Target, a DUF721 domain-containing protein from Robiginitomaculaceae: MIIEPGAEKLIKQMGKRLKTKARSKVINLILNHIKEVYHNSEITGWFSEIRFSTDKRTTIRISSENADYLNSISQVVSQGRPTVTLELVYFAAANLSREDLESLV

Starting design, an 87-residue minibinder: SKEEIKQIVLAALRFADSLEKIAKDNGDEEYVELIRNIKKYIYRFLKNVESGGNERELIRQARFILALMLNLVEDLIEEKKKKKKKQ

In silico complex, binder last:
Amino acid sequence: MIIEPGAEKLIKQMGKRLKTKARSKVINLILNHIKEVYHNSEITGWFSEIRFSTDKRTTIRISSENADYLNSISQVVSQGRPTVTLELVYFAAANLSREDLESLV
Amino acid sequence: SKEEIKQIVLAALRFADSLEKIAKDNGDEEYVELIRNIKKYIYRFLKNVESGGNERELIRQARFILALMLNLVEDLIEEKKKKKKKQ
């Protein structure tokens, strides 16, 4: 997965509410929520082909269920899984309140 | 209305520009990149306004942009409070 500083900031911010510093736990928790709460058409209609500005790649462990979810979105929007994941980090930051995030733990 | 929504997002762009300059001066690279990505969503919105996008979709995009700006402002306020506690 590509890590860029803006997404890193959002992951750290959400991690405070989710009481974890583990990036993989933050991403898996928000993906679990998004796939349960939002219809796929809401999510795929969201995507914008925004180009994120970092080349840096790192490994973030994503559950097999969430990897399947990301692959399904990636196929519909014709964007790579790293880009889809980053856009969903921004989506979560915009759509999950502090109270929503705290309710996940 | 579309024009009112556009004016609100243009105000958000001016605010984002000011915050980006402050973040650059402070060497806060994570905030700079976050703000630049918010501005990419703003530019998409403005392109969609010019392309005659439907009002419902434009409202949804504007709400997303404003929510990200609010999240940014709340985070900056929270960091300021942490610095006060350490003093």

The site on the target has three parts. A helix carries K9, K12, Q13, K16 and R17, a positively charged stretch with L10 in its midst. A largely nonpolar patch takes in W46, Y90, A93 and A94, and a loop runs from S48 to S53. The binder meets these with its second and third helices. Every structure and binding outcome here is computed, and none has been measured.

Each round alters the reference, meaning the best design so far, which at first is the starting design.

What does D75I do? The binder's D75, on the third helix, forms a salt bridge with the target's K9 and a hydrogen bond with Q13. The replacement is computed to be favorable and becomes the reference. Isoleucine lies against the same two residues, while the binder's E30 switches its salt bridge from K12 to K9. Lysine and glutamine have nonpolar stems, and covering them may be worth more than pairing with their tips.

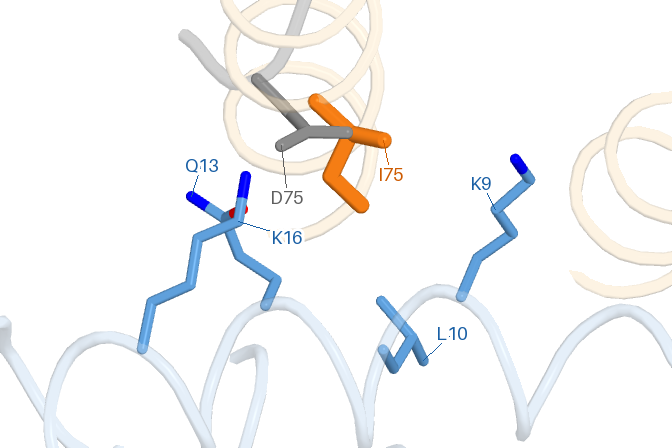
D75I with target K9, L10, Q13 and K16; in the close-ups, the old side chain is gray, the new one orange and the target blue. In every panel, a dashed line is a polar contact in that particular model; the discussion ignores those that don't recur across predictions.

How does E79R fare, one turn along the helix? The binder's E79 also has a salt bridge to the target's K9. The change is predicted to be neutral, so the reference stays. Arginine finds no lasting partner, but the binder's D28 now pairs with K9 and E30 returns to K12. With several acids within reach of K9, any one may be dispensable.

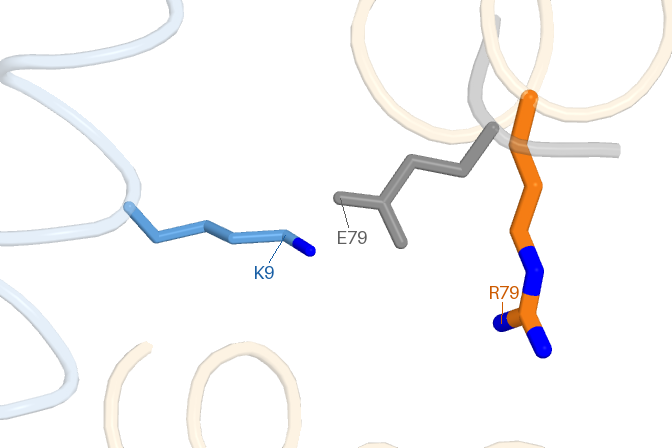
E79R with target K9.

What about R44L, on the binder's second helix? R44 rests against S48 in the target's loop. Predicted binding is weaker, and the replacement is dropped. Leucine touches I50 instead, and the binder's K40 loses its contact with I50 and its hydrogen bond to the R51 backbone. A loop with exposed backbone probably suits a long, polar side chain better.

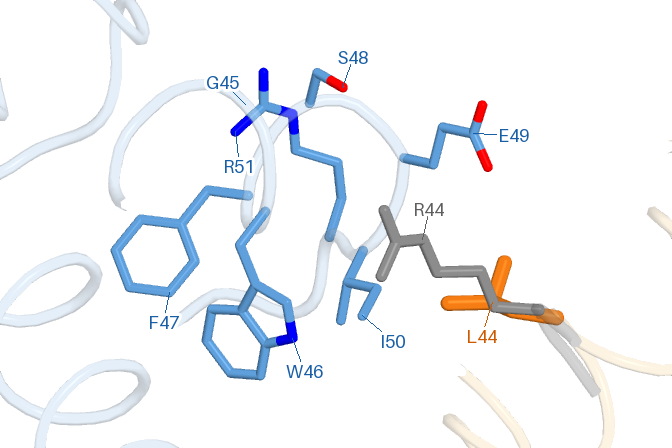
R44L with target residues G45 through R51.

What happens with N37S? The binder's N37 hydrogen-bonds to the target's E4 and Y90 and sits against the rings of F52 and Y90. Serine comes out behind in the prediction. It keeps the hydrogen bonds but no longer reaches F52, which suggests that asparagine matters for the space it fills as well.

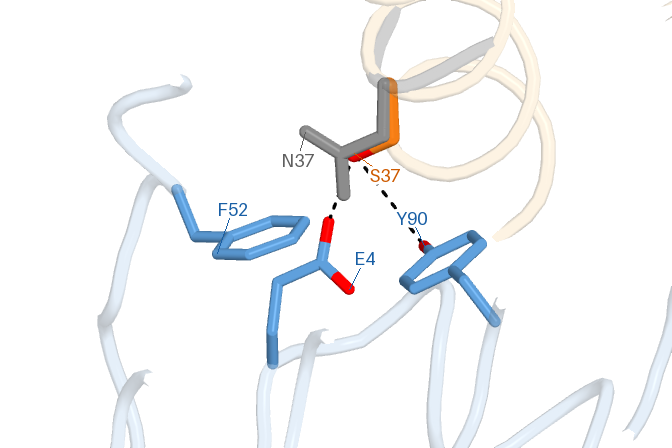
N37S with target E4, F52 and Y90.

And F64Q, on the third helix? The binder's F64 nestles among the target's W46, Y90, F91 and A94. This replacement is predicted to be beneficial and joins D75I in the reference. Glutamine still touches W46 and A94 and adds a hydrogen bond to N95, while the binder's Y41 gains both packing and a hydrogen bond with W46. The slimmer side chain may satisfy the polar edge of the patch while letting Y41 settle in.

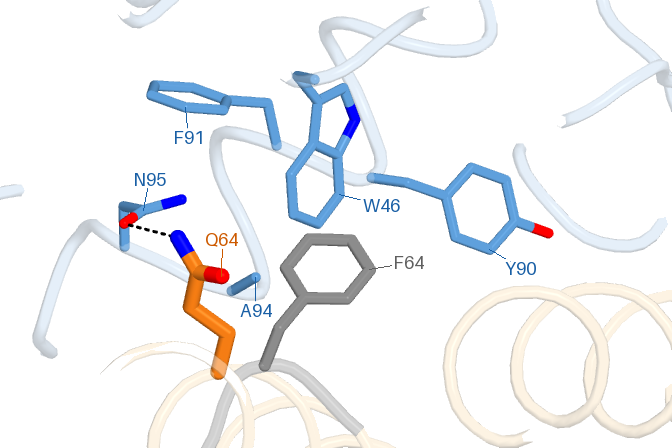
F64Q with target W46, Y90, F91, A94 and N95.

How do L34V/Q64L work together? On the binder's second helix, L34 touches the target's G6, L10 and Y90, while Q64 has the contacts just described. The pair is far inferior by the score. Valine touches G6 and K9 but falls short of L10 and Y90, and leucine at 64 keeps W46 and A94 without bonding to N95. Either loss could matter, and this round cannot separate them.

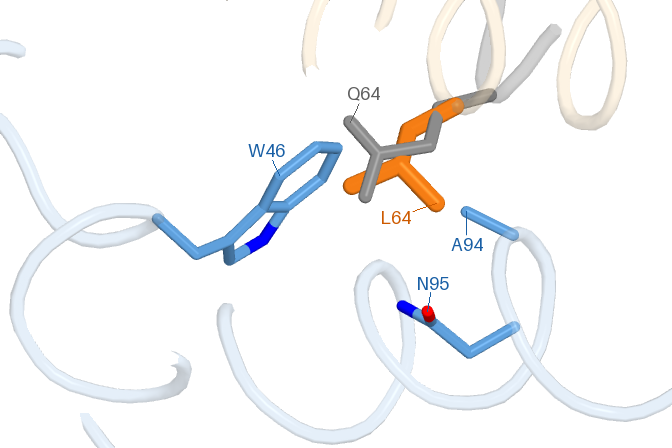
Q64L with target W46, A94 and N95.

What is the effect of E74P? In the reference, the binder's E74 hydrogen-bonds to the target's Q13 and forms a salt bridge with R17. Predicted binding is much weaker. Proline only grazes Q13, the binder's N71 loses a backbone hydrogen bond to Q13, and I75 leaves L10. Proline cannot donate the backbone hydrogen bond a helix needs, so local distortion probably compounds the loss of the acid.

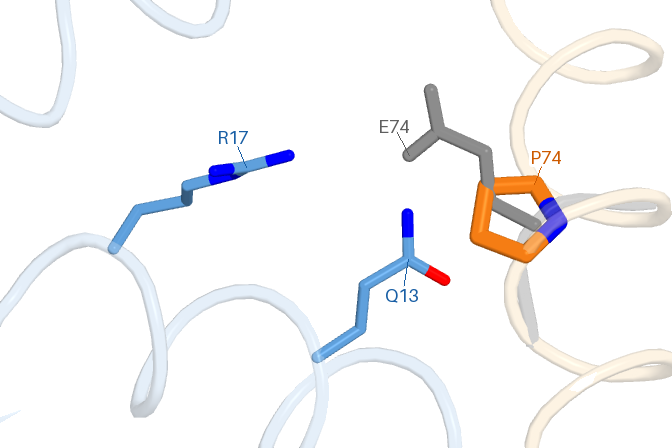
E74P with target Q13 and R17.

Where does Y41G lead? The binder's Y41, on the second helix, hydrogen-bonds to the target's W46 and contacts W46, I50, F52 and Y90. Glycine is computed to be strongly unfavorable, and the binder can no longer be placed reliably on the target. Removing the ring likely empties the center of the interface, and glycine may loosen the helix too.

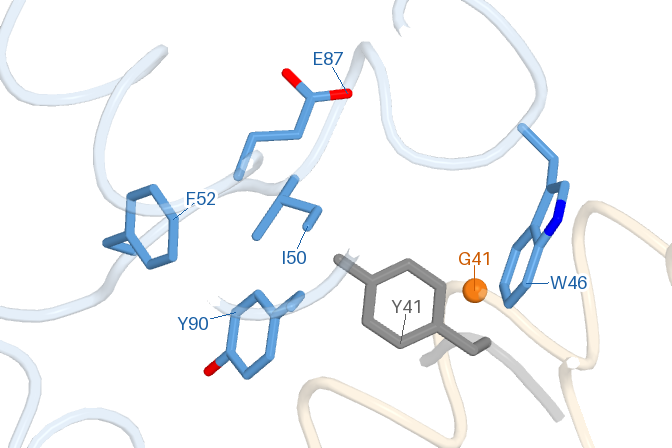
Y41G with target W46, I50, F52, E87 and Y90.

What comes of R44S/L68N? The binder's R44 now hydrogen-bonds to the backbone of the target's W46 and lies along W46 and I50. L68, on the third helix, covers A93 and A94. This design comes out far behind in the prediction, with no trustworthy arrangement of the two proteins. Serine may be too short for the loop and asparagine too polar for the alanines, though the share of each is unknown.

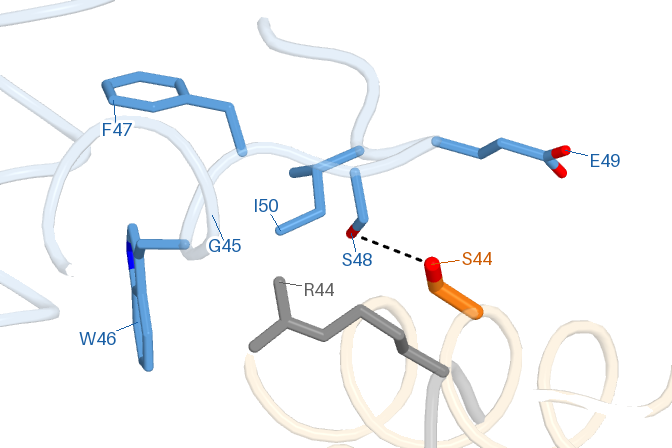
R44S with target residues G45 through I50.

How about R44L/I75T? The binder's R44 has those same contacts, and I75 spans the target's K9, L10 and Q13. The combination is predicted to be deleterious. Leucine touches E49 and I50 but cannot make arginine's bond to the W46 backbone. Threonine retains only K9, and the binder's N71 and E74 lose their bonds to Q13. Since R44L was unfavorable alone in an earlier reference, the cost of threonine is uncertain.

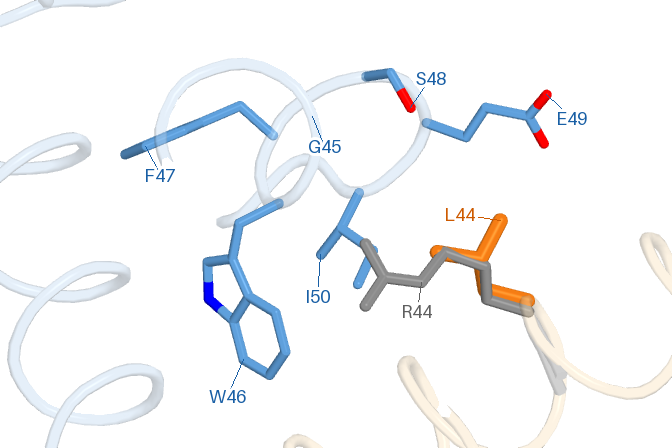
R44L with target residues G45 through I50.

What does K40G change? The binder's K40, on the second helix, lies over the target's I50 and F52 and hydrogen-bonds to the R51 backbone. Predicted binding is about the same, and the reference keeps its lysine. Glycine hardly reaches I50, but hydrogen bonds appear from the binder's E33 to the target's S53 and from Y41 to E87. These may compensate, or the lysine's contacts may be worth little.

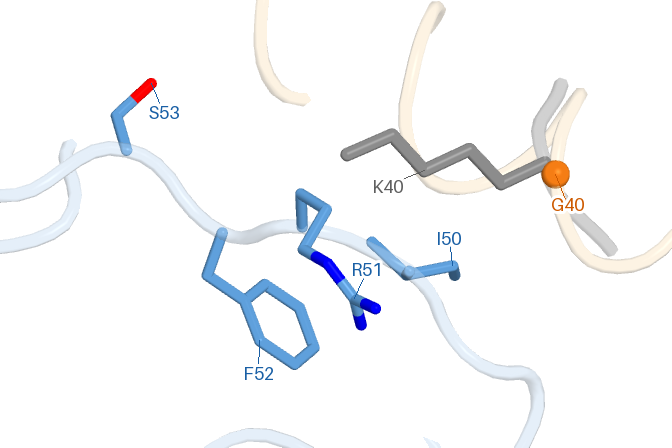
K40G with target I50, R51, F52 and S53.

What happens with Y41V? The binder's tyrosine links the target's W46, I50, F52 and Y90. Valine is inferior by the score. It touches only W46 and makes no hydrogen bond there. Being nonpolar seems insufficient at a position that has to bridge the patch and the loop.

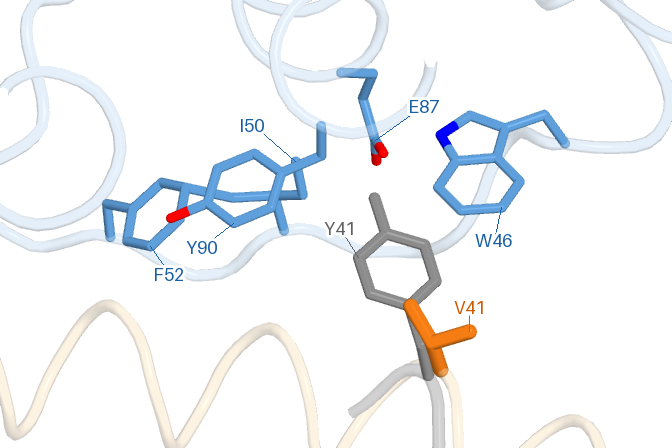
Y41V with target W46, I50, F52, E87 and Y90.

And I75Y? The binder's isoleucine sits against the target's K9, L10 and Q13. The replacement is computed to be highly unfavorable. Tyrosine touches and hydrogen-bonds to K9 but gives up L10 and Q13. Farther off, the binder's K40 and Y41 lose F52, and Y41 loses its bond to W46. The ring may be too bulky here, shifting the whole binder.

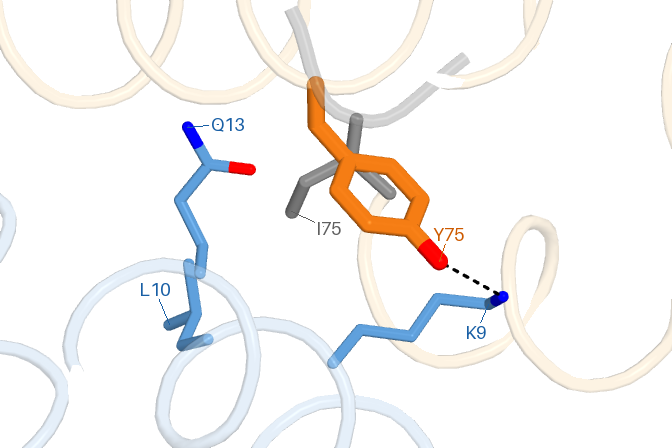
I75Y with target K9, L10 and Q13.

How does E33S/K82E turn out? On the binder's second helix, E33 touches the target's E4, acid against acid. On the third, K82 lies near the target's K12 and K16, base against base. Predicted binding is stronger, and both replacements enter the reference. Serine hydrogen-bonds to E4 and the G6 backbone, while E82 forms salt bridges with K12 and K16. Each turns a repulsion into an attraction, which plausibly explains the gain, but neither is tested alone.

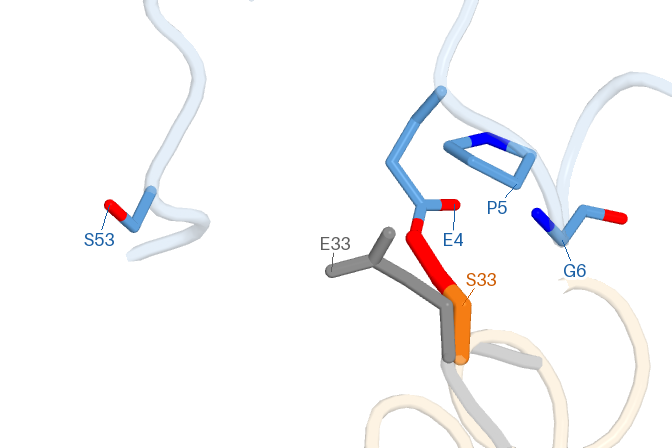
E33S with target E4, P5, G6 and S53.

What does Y41R/I75Y bring? The binder's Y41 still contacts the target's W46, I50, F52 and Y90, and I75 still covers K9, L10 and Q13. The pair is predicted to be severely deleterious. Arginine forms salt bridges with E49 and E87, bonds to the W46 backbone and touches W46 and I50, but misses F52 and Y90. Tyrosine at 75 touches L10 and Q13 without K9. Lost aromatic packing may contribute, although I75Y alone was already very costly in the previous reference.

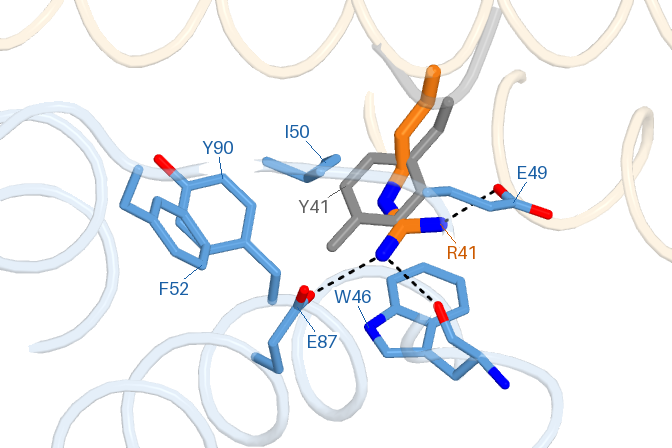
Y41R with target W46, E49, I50, F52, E87 and Y90.

What is the result of L34K? The binder's L34 fits against the target's G6, L10 and Y90. Lysine comes out far behind in the prediction, leaving no dependable model of the complex. The likely trouble is a positive charge placed in a nonpolar spot, close to the target's own K9.

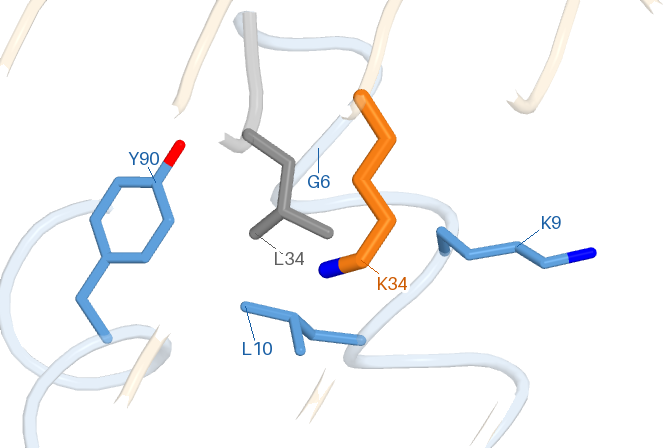
L34K with target G6, K9, L10 and Y90.

The best design overall carries E33S/F64Q/D75I/K82E. It is far superior to the start by the score, and its interface is predicted with confidence.

Final design: SKEEIKQIVLAALRFADSLEKIAKDNGDEEYVSLIRNIKKYIYRFLKNVESGGNERELIRQARQILALMLNLVEILIEEKKEKKKKQ

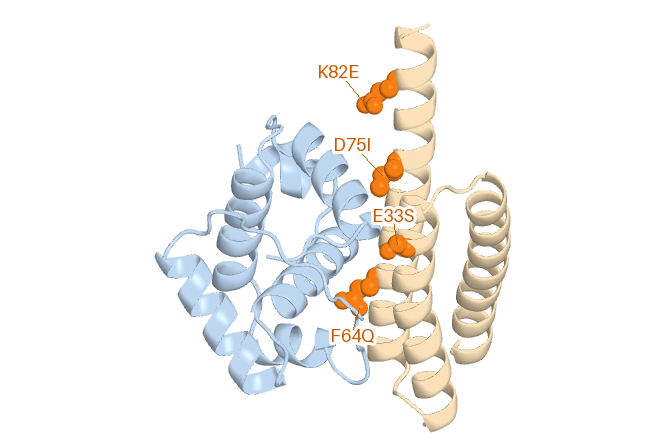
The whole final complex, with the target pale blue, the binder pale orange and the side chains that differ from the start as orange spheres.

For this target, the predictions favor a well-filled center: leucine at binder position 34 against the target's L10 and Y90, tyrosine at 41 between W46, I50, F52 and Y90, and asparagine at 37 reaching E4, F52 and Y90. Isoleucine at 75 does best along the stems of K9 and Q13. Leucine at 68 probably helps by covering A93 and A94, though it is only changed as part of a pair.

Around that center, the predictions favor polar side chains matched to their neighbors: glutamine at 64 by the target's N95, arginine at 44 along the loop backbone and, taken together, serine at 33 by E4 and glutamate at 82 by K12 and K16. Positions 40 and 79 each tolerate the replacement tried. The choices they discourage are lysine at 34, smaller side chains at 37, 41 or 44, proline at 74, a bulky ring at 75 and, probably, like charges facing each other across the interface.